The target was a bacterial nuclear transport factor 2 family protein.

Target sequence: MNREPEWIGEFSLDDKESINSLRAKQVFAIENGNANAYRELCTDDILLMLQGNDVVAGKSDFYESELKLFSNVKFESIKQIPIRIERQGNLAVEVGRQELVVAASAESPKDYKSDRKYSHVLRKTSDGWRFAVLMSNNSE

Starting minibinder sequence: MVYKEYERGNVIIILEQSPKDPKAWIVKLALKRDMKNSTRWEFPNLEKAQKIAEKLFEKIQPPVH

Every structure and outcome described here came from computational prediction, and none was measured.

## Mutant 1: R8H and L29D

The binder's R8, on strand 1, only grazed target Q88 and L91. Its L29, on strand 3, lay against target S119 and M135 and made a backbone hydrogen bond to S119. Together, R8H and L29D were predicted to weaken binding greatly. No reliable complex emerged, possibly because a charge had replaced a packed hydrophobic side chain, although this mutant could not separate the two substitutions.

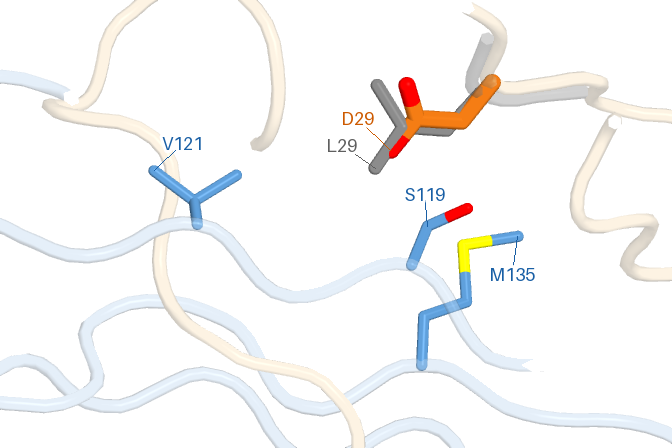
L29D overlaid on the earlier pose near target S119, V121 and M135, with the old side chain in gray, the new one in orange and target residues in blue. Dashes in these pictures mark polar contacts in a single prediction; the description keeps to bonds found in a majority of the models.

## Mutant 2: K59F

On the binder's helix, K59 touched target D45 and V133, forming a salt bridge with D45 and a hydrogen bond to its backbone. K59F was predicted to be harmless but no improvement, and it was not kept. The ring contacted target D45, L47, A132 and V133, so added nonpolar packing may have roughly repaid the lost polar bonds.

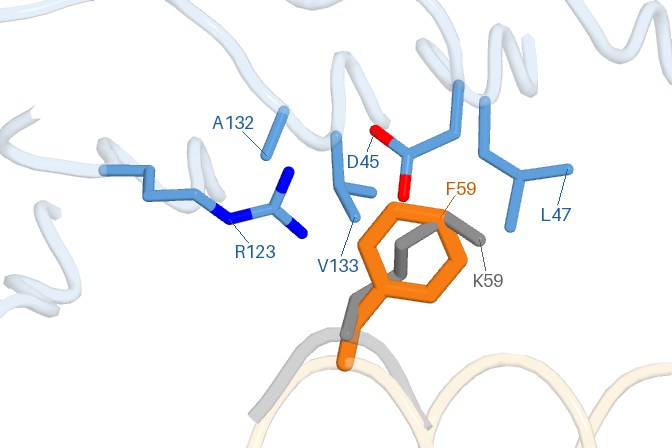
K59F with target D45, L47, R123, A132 and V133.

## Mutant 3: R40Q and I52M

Binder R40, on strand 4, hydrogen-bonded through its backbone to target N137, while I52, on the helix, rested on target M49 and V55. Combining R40Q with I52M was predicted to diminish binding sharply, and the starting design remained the current lead. The mutant could not be placed with confidence. Flexible methionine may have fitted less well than branched isoleucine, but either substitution could have been responsible.

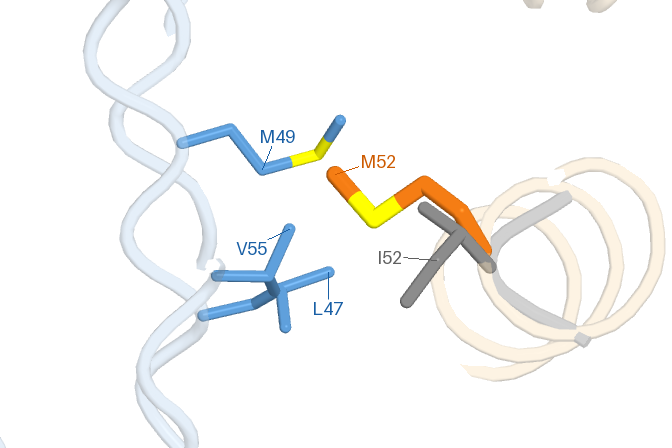
I52M overlaid on the earlier pose beside target L47, M49 and V55.

## Mutant 4: L29D

Here L29D was made alone, removing the binder leucine that lay against target S119 and M135. It was predicted to be very harmful, leaving no dependable binding pose. This substitution was therefore enough to account for mutant 1. Aspartate is costly to strip of water, and neither serine nor methionine offers a countercharge, which probably made it a poor fit.

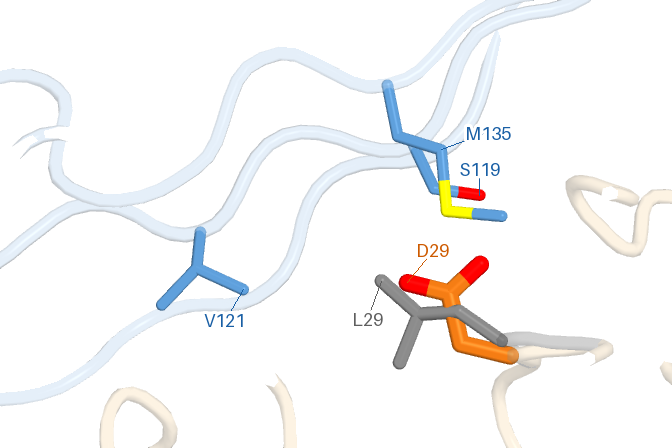
L29D superimposed on the earlier pose with target S119, V121 and M135.

## Mutant 5: N10S and R40K

N10S shortened a binder loop residue that touched and hydrogen-bonded to target E86, and R40K changed the strand residue whose backbone bonded to target N137. The pair was predicted to boost binding and became the current lead.

Both new residues kept the old contacts. Elsewhere, binder L31 reached target E86, binder W41 reached target V55, and binder K36 gained a backbone hydrogen bond to target K117. The binder may have settled into a closer fit, though this result credited neither substitution individually.

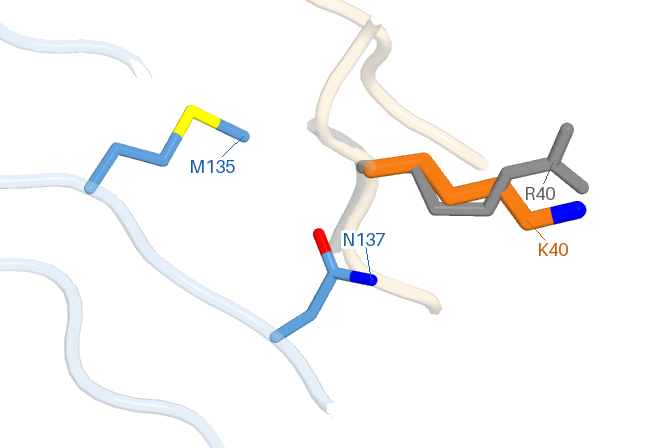
R40K with target M135 and N137.

## Mutant 6: L29Y and L31G

On binder strand 3, L29 covered target S119 and M135, and L31 sat among target R84, E86, V93 and V95. Introducing L29Y and L31G was predicted to weaken binding severely, and the model found no convincing arrangement. Tyrosine may have crowded its site, while glycine would have left a gap and loosened the strand. Both leucines stayed.

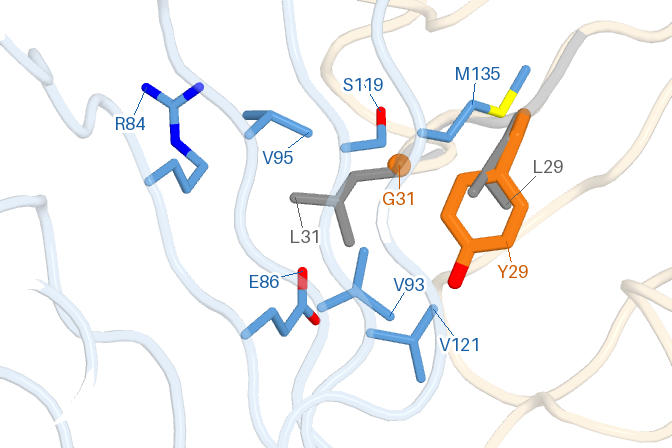
L29Y and L31G overlaid on the earlier pose among target R84, E86, V93, V95, S119, V121 and M135.

## Mutant 7: L31Q and T39V

L31Q put a polar amide in place of the binder leucine on target V93 and V95. T39V removed the hydroxyl from a strand 4 residue that touched target K117, Y118, S119 and M135 and hydrogen-bonded to S119. This combination was predicted to be highly harmful and gave no trustworthy pose. Either mismatch could have mattered: a polar group facing valines, or a methyl group where a hydrogen bond had been.

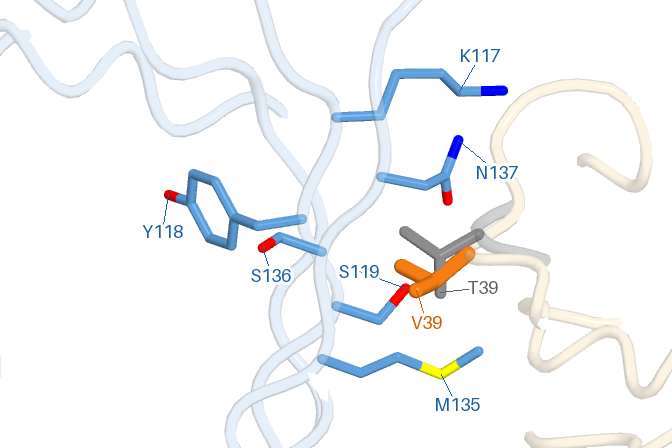
T39V overlaid on the earlier pose near target K117, Y118, S119 and M135.

## Mutant 8: R33L

From a binder loop, R33 formed a salt bridge with target E86 and leaned on target I8 and R84. Binding was predicted to diminish drastically with R33L, and the complex was too uncertain to assign contacts. Leucine has neither arginine's charge nor its reach, suggesting that nonpolar contact alone was insufficient here.

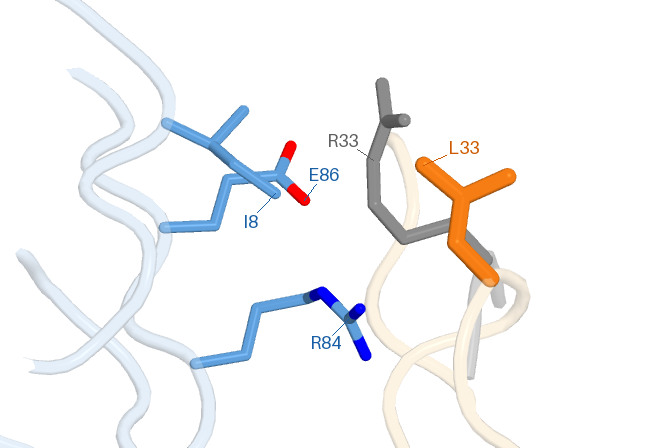
R33L with target I8, R84 and E86.

## Mutant 9: D34F

Next along the binder loop, D34 touched target R84 and formed a salt bridge with it. D34F was predicted to weaken binding and was dropped. The ring met target I83, R84 and V95, and some contacts appeared elsewhere, but the salt bridge was gone and binder R33 no longer rested on target I8 or R84. Charge pairing seemed to serve this loop better than extra hydrophobic surface.

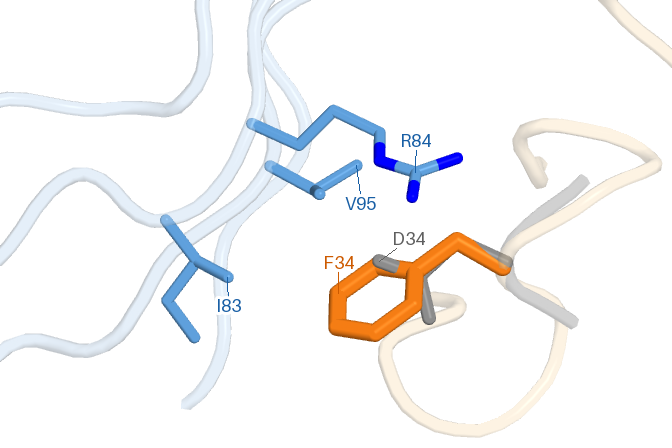
D34F with target I83, R84 and V95.

## Mutant 10: K36T

Binder loop residue K36 used its backbone to hydrogen-bond to target K117. The K36T substitution was predicted to be harmful. Threonine preserved that bond, but binder W41 lost its contact with target V55 and a hydrogen bond to the backbone of target S136. The local contacts did not explain the result, although a branched residue might have altered the loop's shape.

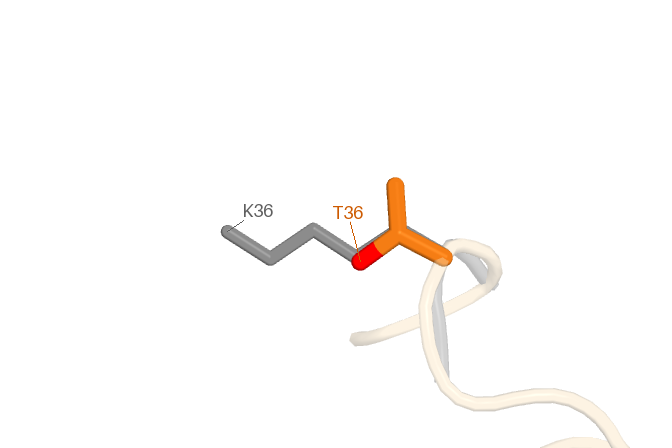
K36T, with no target residue close enough to be drawn.

## Mutant 11: S38K

The binder's S38, just before strand 4, also made a backbone hydrogen bond to target K117. With S38K, binding was predicted to weaken dramatically, and no credible pose remained. A long, positive side chain may have been crowded here or repelled by the target's lysine.

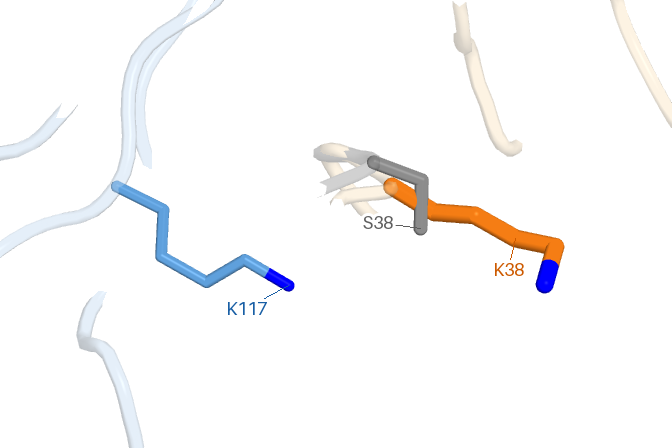
S38K overlaid on the earlier pose beside target K117.

## Mutant 12: S10N

S10N restored the original asparagine at the binder loop position that touched and hydrogen-bonded to target E86, leaving binder K40 in place. The reversal was predicted to diminish binding, so serine stayed. Asparagine made the same contacts with E86, while binder W41 lost its bond to the backbone of target S136. This comparison isolated a benefit from serine, perhaps because its smaller size suited the loop.

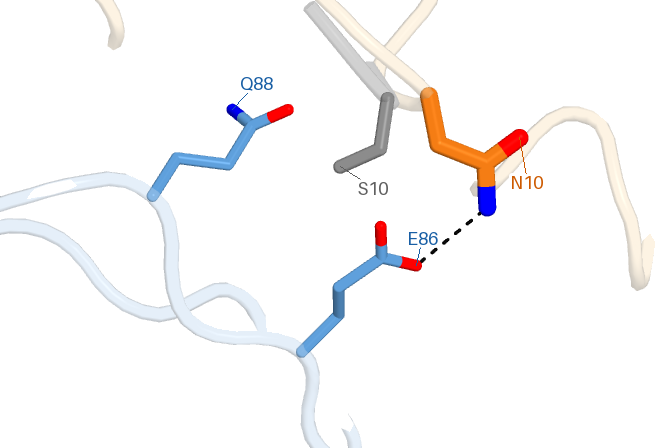
S10N with target E86 and Q88.

## Mutant 13: K59I

In the current lead, helix residue K59 touched target D45 and V133, hydrogen-bonded to the D45 backbone, and bonded through its own backbone to target R123. K59I was predicted to strengthen binding and was carried forward.

Isoleucine gave up D45, kept the R123 bond and nestled against target L47 and V133. Those nonpolar neighbors plausibly favored a hydrophobic partner. Shape probably mattered too, since phenylalanine had brought no gain in the starting design.

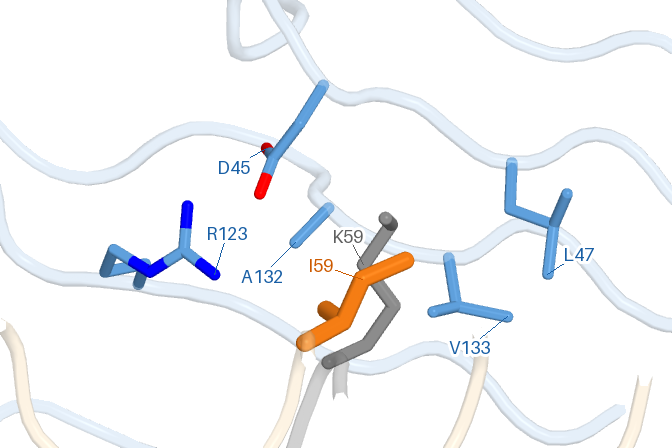
K59I with target D45, L47, R123, A132 and V133.

## Mutant 14: S38A

S38A took the hydroxyl off the binder loop serine whose backbone bonded to target K117. It was predicted to leave binding essentially unchanged and was not adopted. Alanine made the same backbone bond. Taken with S38K, this suggested that a small, uncharged residue sufficed and the hydroxyl was dispensable.

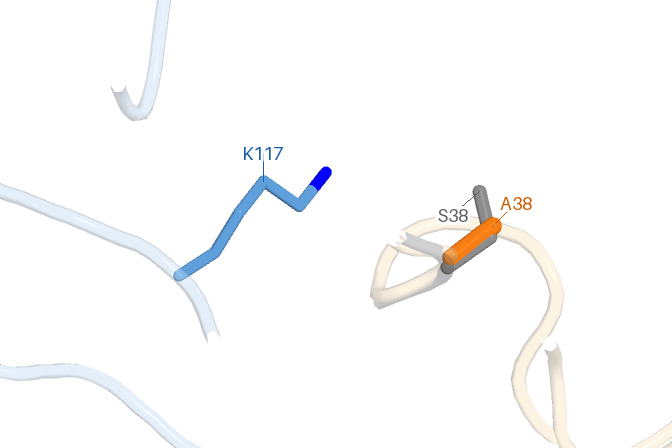
S38A with target K117.

## Mutant 15: K40R and L56F

K40R returned arginine to the binder position bonded to target N137, and L56F enlarged a helix residue seated among target L47, M49 and V133. The two together were predicted to be very harmful and were discarded.

Arginine kept the backbone bond but brought its positive charge close to target K117. Phenylalanine retained leucine's partners and added target M135. Repulsion, crowding or both may have outweighed the extra contact.

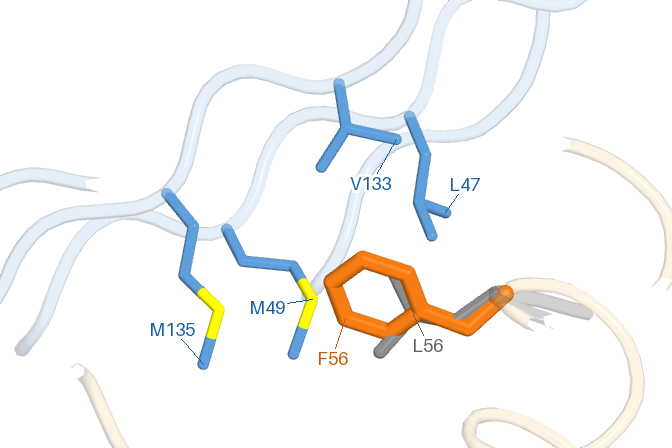
L56F with target L47, M49, V133 and M135.

## Mutant 16: W41Q

On binder strand 4, W41 spread across target M49, L50, Q51 and G52. W41Q was predicted to be helpful, and this mutant became the current lead. Glutamine touched only M49, so the contacts offered no direct explanation for the gain. One possibility was that the bulky ring had fitted awkwardly, and a slimmer, flexible side chain let the surrounding interface sit more comfortably.

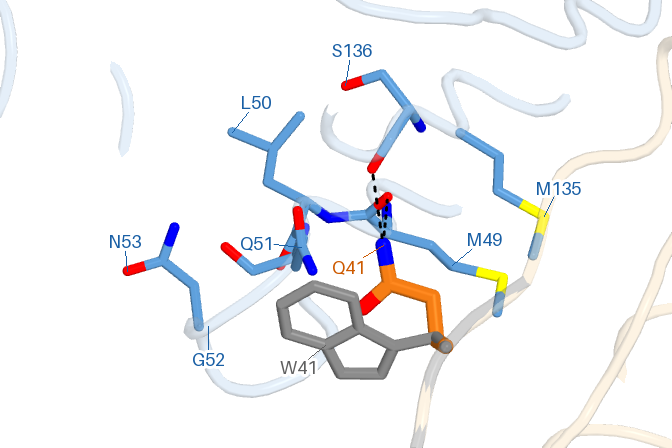
W41Q with target M49 through N53, M135 and S136.

## Mutant 17: R8F

Binder R8, on strand 1, made only glancing contact with target Q88 and L91. R8F was predicted to have little effect on binding, and the current lead stood. Phenylalanine lay against Q88 and formed a backbone hydrogen bond to it, but these contacts apparently added little.

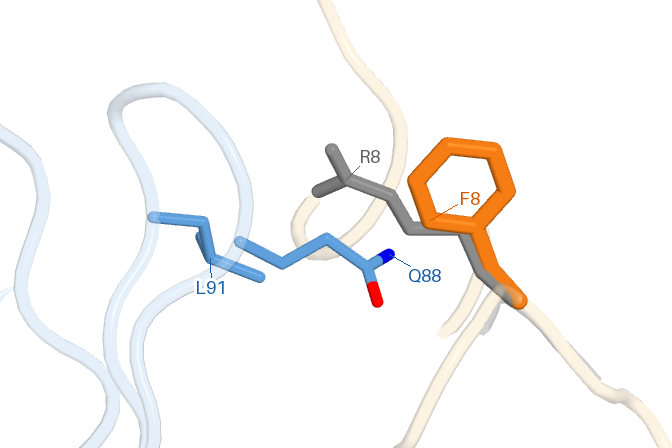
R8F with target Q88 and L91.

## Mutant 18: R8F and K48L

R8F again replaced the binder arginine that skimmed target Q88 and L91, now alongside K48L, at a helix position with no consistent target contact. The pair was predicted to be harmless, without a gain, and neither substitution was retained. Binder F8 touched target Q88, and binder L48 found no lasting partner, suggesting that both positions were peripheral.

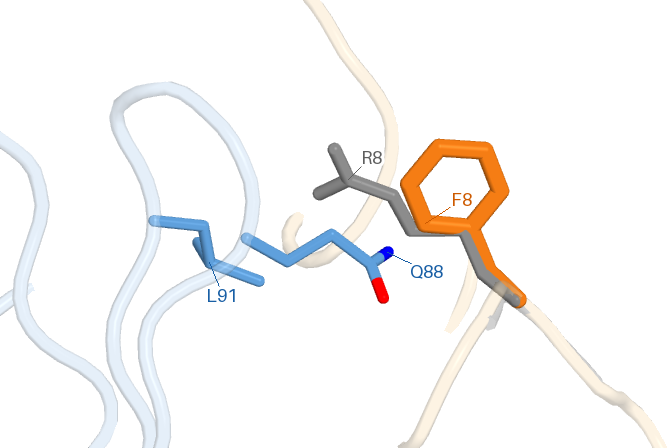
R8F in the double mutant, with target Q88 and L91.

## Mutant 19: Q61D

Binder Q61, in the loop after the helix, had no persistent contact with the target. Predicted binding stayed about the same with Q61D, which was not kept. Aspartate likewise found no regular partner, probably explaining why its charge was tolerated. A new contact between binder K55 and target A57 brought no evident benefit.

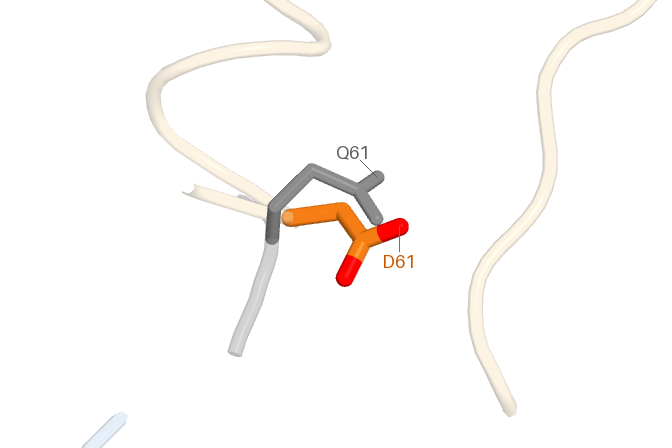
Q61D, with no target residue near enough to be shown.

## What the predictions favor

The best design overall was mutant 16, which carried N10S, R40K, W41Q and K59I. Together these substitutions were predicted to strengthen binding greatly over the starting design, and the interface was modelled with confidence.

Final sequence: MVYKEYERGSVIIILEQSPKDPKAWIVKLALKRDMKNSTKQEFPNLEKAQKIAEKLFEIIQPPVH

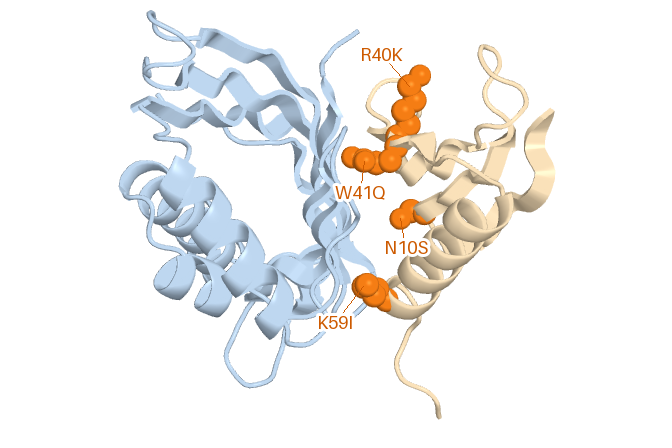
The final complex, with the target in pale blue, the binder in pale orange and the side chains that differ from the start as orange spheres.

Against the target's nonpolar strand residues, the predictions favored aliphatic side chains: binder L29 on target M135, L31 on target V93 and V95, and the helix residues I52, L56 and I59 across target L47, M49, V55 and V133. The evidence was clearest at positions 29 and 59, since the others changed only in pairs.

Around that core, they favored complementary polar groups, with binder R33 and S10 facing target E86 and binder D34 facing target R84. The best design also kept hydrogen bonds from binder T39 to target S119 and from the backbone of binder K40 to target N137, though neither position was tested alone. Near target K117, binder position 38 suited a small residue, and position 36 did better with lysine than threonine. Beside target M49, glutamine was preferred to tryptophan at binder position 41.

The binder changes to avoid, by these predictions, were a negative charge at position 29, a long positive side chain at 38, and hydrophobic replacements for the salt bridges at 33 and 34. The substitutions retaining a pose at positions 8, 48 and 61 offered little, and touching more of the target did not by itself boost predicted binding.